The binder covered a patch near the C-terminal end of its target, a DUF4406 domain-containing protein from Actinomyces. There, a short, largely nonpolar strand lay between helices rich in acidic side chains.

The target sequence: MRLYIAGPITGTDDFQAAFSNAAKDLREAGYDVRNPAAISPDAAMEKRRPRDTSWQMWMRVTTAMLATCDGVALLPGWRASRGAMVEADWAEAIGLPVMEIDDWLEERRYA

The starting binder, a nanobody: QVQLVESGGGLVQPGRSLRLSCAASGYTFGLFVDAWYRQAPGKQRELVASILWRGVTKYADSVKGRFTISRDNGKNTVYLQMNSLKPEDTAVYYCNVRRGRYWGQGTQVTVSS

Residues are numbered sequentially along each chain, with no antibody numbering scheme. All structures and binding effects here are model predictions, and experiments might show something different.

At the start, the binder's CDR1 lay along the target's strand at V98 and M99, CDR2 covered the helix carrying D103 and E107, and CDR3 reached W78, D89 and E92. Each candidate was built on the best design so far, called the reference, and compared with it.

With L52I in CDR2, the complex was predicted to bind less tightly than the reference. Leucine had rested against the target's M99, D103, E106 and E107. The variant could not be placed reliably, so any explanation is tentative, but isoleucine branches closer to the backbone and may have fitted poorly.

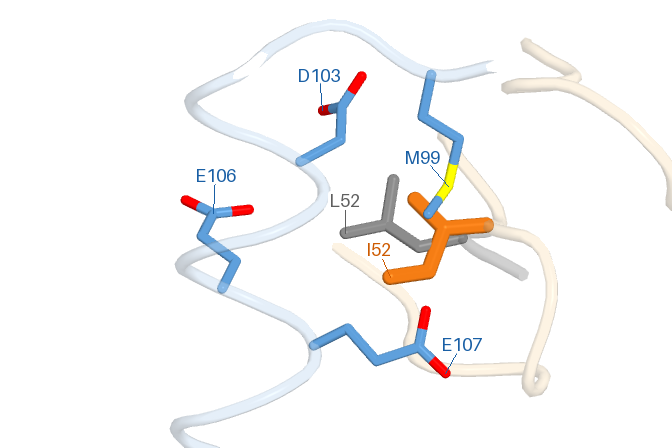
L52I beside the target's M99, D103, E106 and E107, with the old side chain gray, the new one orange and target residues blue. In every panel, a dashed line is a polar contact in that particular model; only those that persist from model to model count as bonds in the text.

L31Y, in CDR1, likely left complex formation unaffected. Tyrosine kept leucine's contact with the target's G95 and its backbone hydrogen bond to V98, a bond that needs no particular side chain. It also reached L96, with no evident benefit.

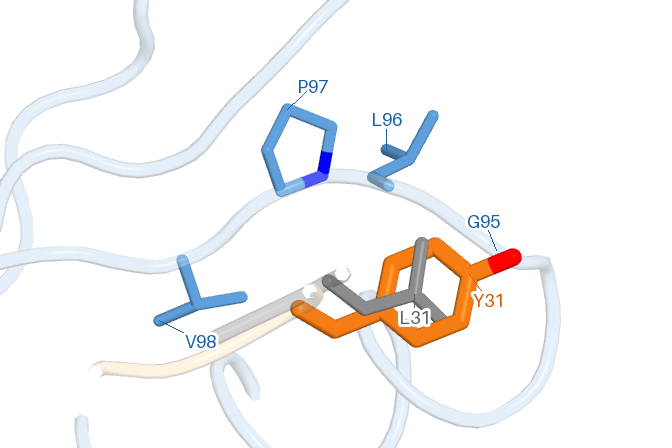
L31Y near the target's G95, L96, P97 and V98.

The CDR2 variant R54K/G55R was predicted to bind the target about as well as the reference. Lysine preserved the backbone hydrogen bond to the target's E107 and no longer sat close to the like-charged R108. Arginine at 55 lost glycine's hydrogen bond and only grazed E107. The two effects may have canceled, or both may have been small.

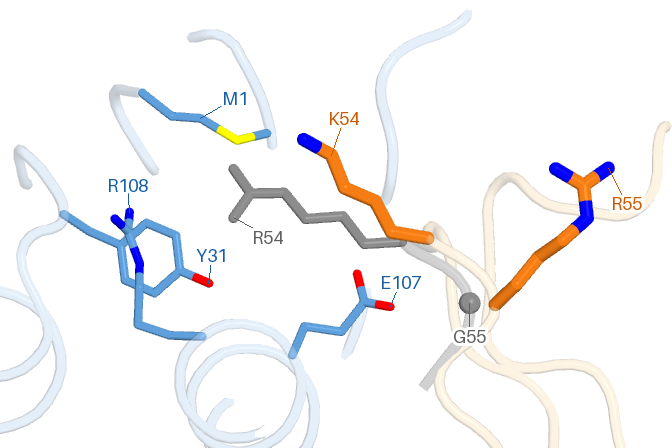
R54K/G55R near the target's E107 and R108.

For L31V, expected binding was on par with the reference's. The pose shifted: valine gave up the target's G95 and V98, and the binder's F32 and V33 lost packing. New contacts, from the binder's F29 to A93 and its R99 to A88 and V98, perhaps compensated.

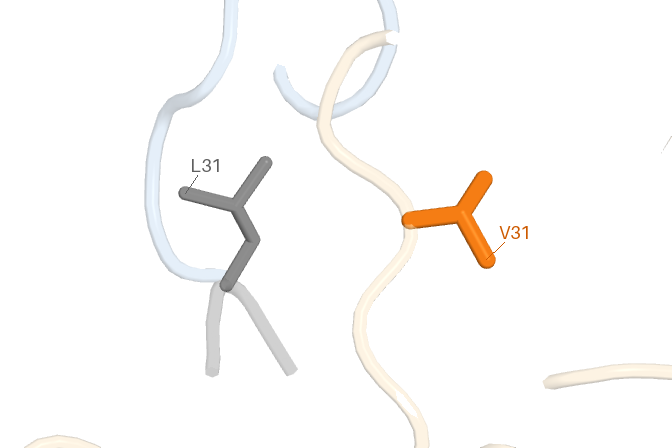
L31V, with the old binder laid onto the new pose and no target residue near enough to draw.

With V56I in CDR2, the modelled complex bound less tightly. Valine had packed against the target's E107 and Y110 and hydrogen-bonded to E107 through its backbone. No dependable pose emerged for isoleucine, leaving it unclear why one extra carbon mattered.

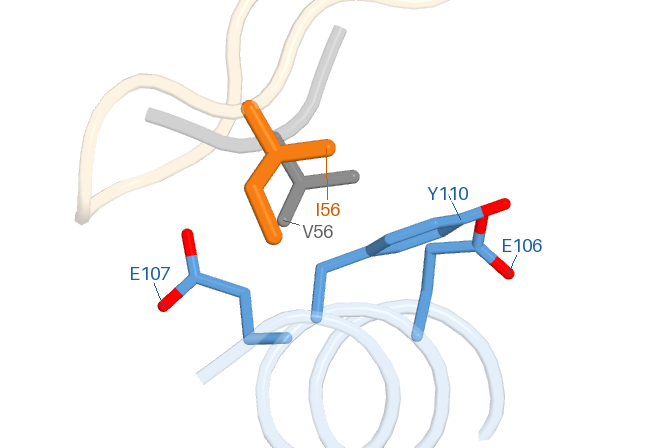
V56I beside the target's E106, E107 and Y110.

R99Y, in CDR3, likely favored complex formation by a wide margin. Arginine had touched the target's W78 and made a backbone hydrogen bond to R79. Tyrosine kept both, added packing against L74, M99 and E100, and hydrogen-bonded to D103 and the E100 backbone. A ring with a polar tip seemed well suited to this nonpolar recess with its polar rim, even though the binder's R101 lost its salt bridge to D89. This candidate became the reference.

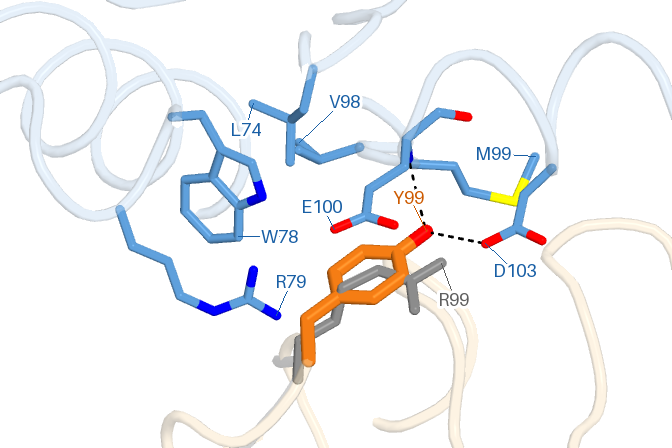
R99Y among the target's L74, W78, R79, M99, E100 and D103.

The F32D/R54I variant was predicted to bind the target worse. In CDR1, phenylalanine had packed on the target's E92 and V98. Aspartate still touched V98 and hydrogen-bonded to its backbone, but put a negative charge beside E92. Isoleucine kept position 54's contacts with E107, so repulsion at 32 was the likelier cause, though it was not tested alone.

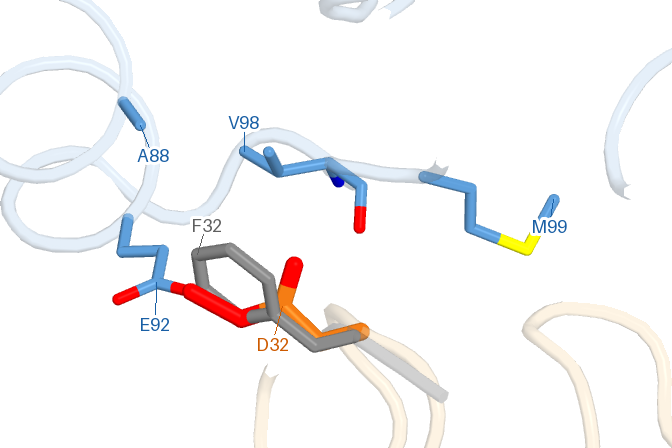
The F32D replacement near the target's E92 and V98.

For R54G, we'd expect binding to match the reference's. Removing the side chain ended its packing on the target's E107, but the backbone hydrogen bond survived. That suggested the main chain did the useful work here.

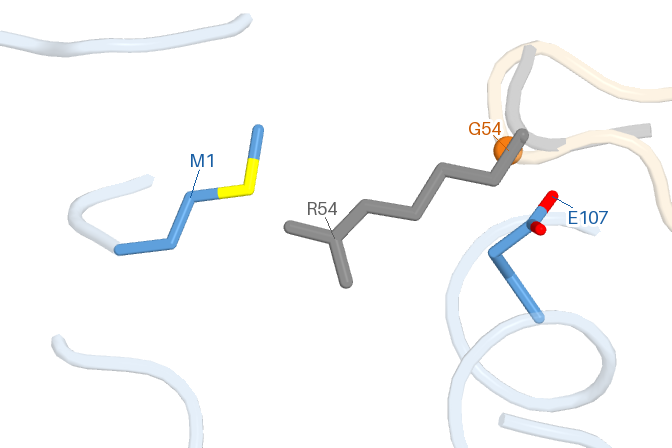
R54G near the target's M1 and E107.

With Y99G, the complex was predicted to bind far less tightly. Glycine retained only the backbone hydrogen bond to the target's R79, and the return of the salt bridge from the binder's R101 to D89 did not make up the difference. This single replacement showed how much depended on the tyrosine side chain.

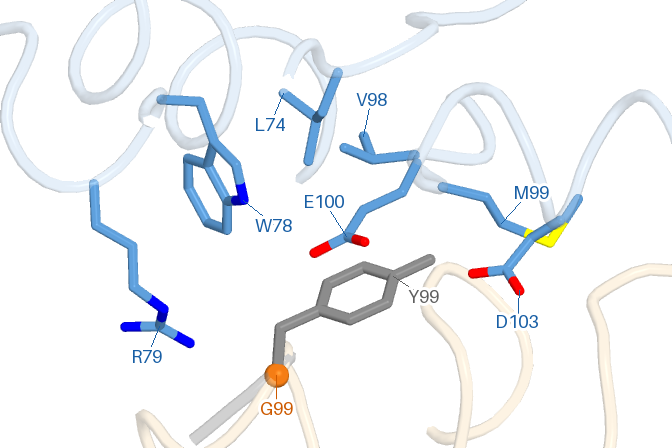
Y99G among the target's L74, W78, R79, M99, E100 and D103.

R54Y/R101F likely disfavored complex formation. Tyrosine kept the contacts with the target's E107 and added M1. In CDR3, phenylalanine packed on W78, R79 and M85, where arginine had only brushed M85. These added contacts did not explain the decline, although losing a positive charge near the acidic helix may have contributed.

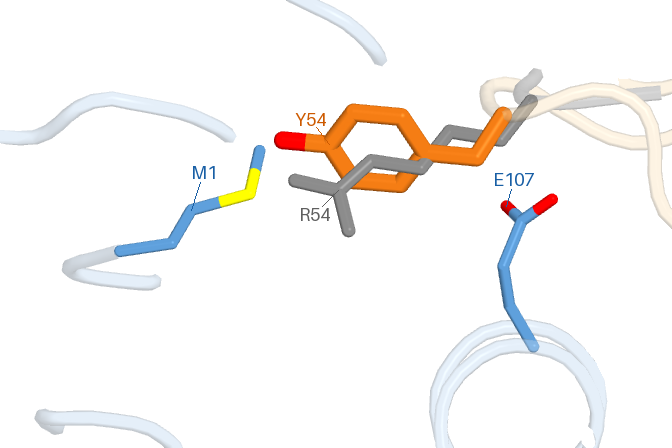
The R54Y replacement near the target's M1 and E107.

The Y27F/R101P variant bound the target much worse in the prediction. In CDR1, phenylalanine leaned on the target's E92 just as tyrosine had, while proline made no lasting contact. So small a change in contacts hardly accounted for the drop. Proline may have distorted CDR3, but the pair left that unresolved.

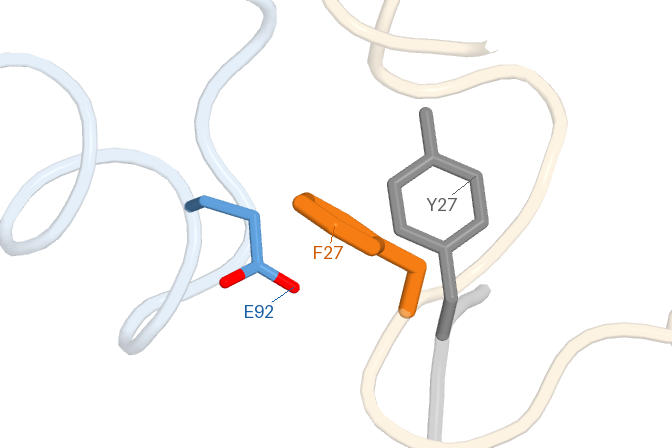
The Y27F replacement beside the target's E92.

For K58Y/R98D, expected binding was far weaker than the reference's. In CDR2, K58 had formed a salt bridge with the target's D103, and in CDR3, R98 had paired with D89 and E92. The variant had no trustworthy pose. Removing one positive charge and reversing another was plausibly a poor match for this acidic surface.

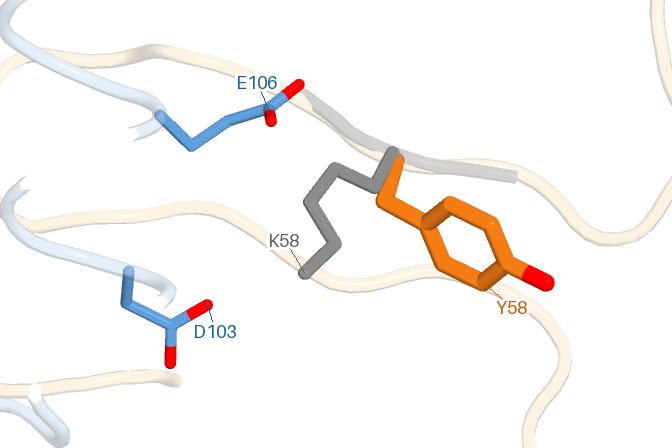
The K58Y replacement near the target's D103 and E106, with the variant laid onto the earlier design's pose.

With W53M/V56R in CDR2, the computed complex bound less tightly. Methionine kept tryptophan's packing on the target's P97, M99 and W104 and showed a backbone hydrogen bond to E107, but lost M1. Arginine traded packing on E107 for a salt bridge to E106, which the binder's K58 stopped touching. Perhaps an exposed ion pair could not repay the lost fit of the ring or the valine.

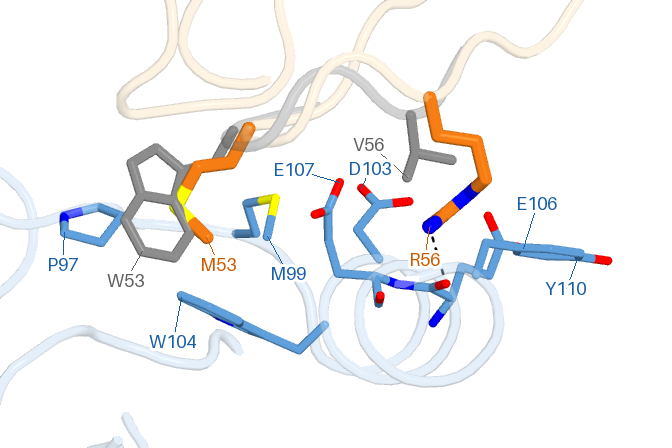
W53M/V56R near the target's P97, M99, W104, E106, E107 and Y110.

D34T, in CDR1, likely favored complex formation. Neither residue touched the target consistently, so the effect appeared indirect. The binder's R98 gained packing on A88 and V98 and its R101 regained D89, while its L31 lost E92 and the backbone bond to V98, and its V33 lost D103. Shedding a negative charge near an acidic target may have helped, or the loops may have settled differently. This candidate became the reference, carrying R99Y and D34T.

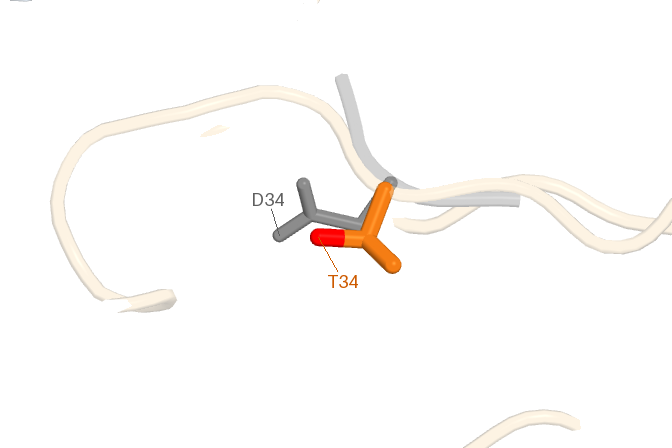
D34T, with no target residue near enough to draw.

The Y99V/R101K variant was predicted to bind the target far worse. Lysine kept the salt bridge to the target's D89. Valine still touched W78 and E100 and bonded to R79 through its backbone, but lost L74, M99 and tyrosine's other hydrogen bonds. As with glycine, an underfilled recess was the probable cause.

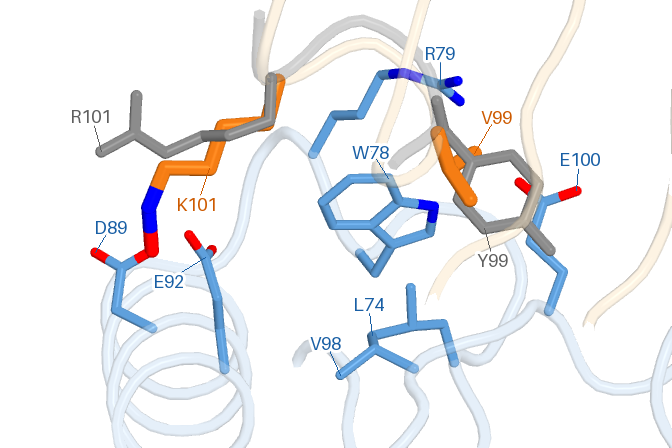
Y99V/R101K near the target's L74, W78, R79, D89 and E100.

For L52V/V56E, we'd expect much weaker binding than the reference's. The original pair had covered the target's M99, D103, E106, E107 and Y110, and the variant's placement was too uncertain to interpret. Valine shared isoleucine's early branching, and glutamate brought a negative charge toward two target glutamates, so either could have hurt.

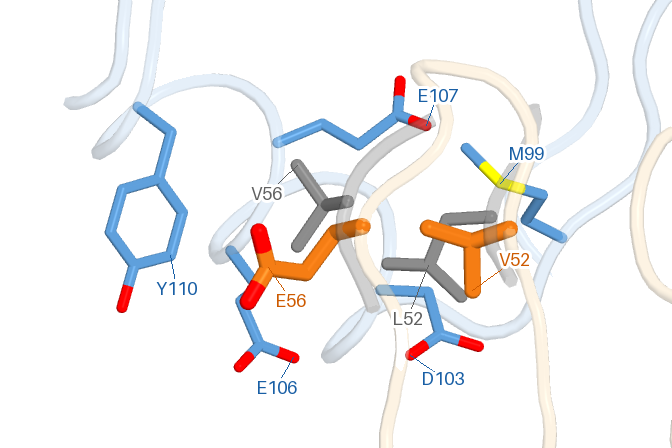
L52V/V56E near the target's M99, D103, E106, E107 and Y110.

With G55S/Y99N, the modelled complex bound far less tightly. Serine lost glycine's backbone hydrogen bond to the target's E107. Asparagine kept L74, W78 and R79 and hydrogen-bonded to the V98 backbone, but let go of M99, E100 and D103. The other results at binder position 99 pointed to the missing tyrosine as the main cost.

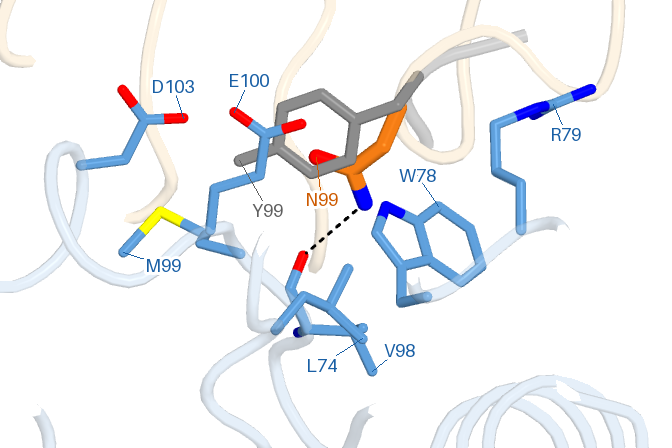
The Y99N replacement among the target's L74, W78, R79, V98, M99, E100 and D103.

V33P/R98K likely favored complex formation. In CDR1, proline packed on the target's M99 as valine had. Lysine kept the salt bridge to E92 but gave up D89, A88 and V98. Around E92, the binder's T28 and L31 gained contacts and its Y102 lost them, while its G55 lost the bond to E107. Proline may have steadied CDR1, but neither replacement could be credited alone. Both were kept.

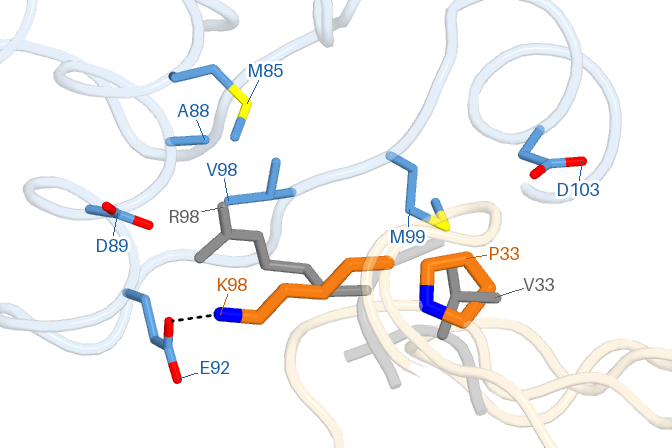
V33P/R98K near the target's A88, D89, E92, V98 and M99.

That candidate, V33P/D34T/R98K/R99Y relative to the start, was the best overall. It had a confidently modelled interface and was predicted to bind far better than the starting nanobody.

Its sequence: QVQLVESGGGLVQPGRSLRLSCAASGYTFGLFPTAWYRQAPGKQRELVASILWRGVTKYADSVKGRFTISRDNGKNTVYLQMNSLKPEDTAVYYCNVKYGRYWGQGTQVTVSS

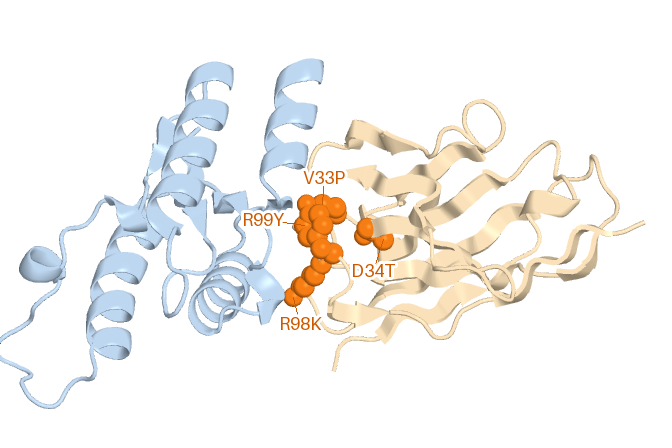
The whole final complex, with the target pale blue, the binder pale orange and side chains that differ from the start as orange spheres.

Above all, the predictions favored tyrosine at binder position 99, filling the recess by the target's L74, W78 and M99 and hydrogen-bonding to E100 and D103. They favored nonpolar side chains at binder positions 32, 33, 52, 53 and 56 over the strand and adjoining helices, with leucine at 52 and valine at 56 preferred even to isoleucine. The best design also held positive charges at 58, 98 and 101, facing the target's D103, E92 and D89, and a neutral threonine at 34. Binder positions 31 and 54 tolerated varied side chains. The changes to avoid were smaller residues at 99 and, on the less certain evidence of paired replacements, acidic residues at 32, 56 or 98 and phenylalanine or proline at 101.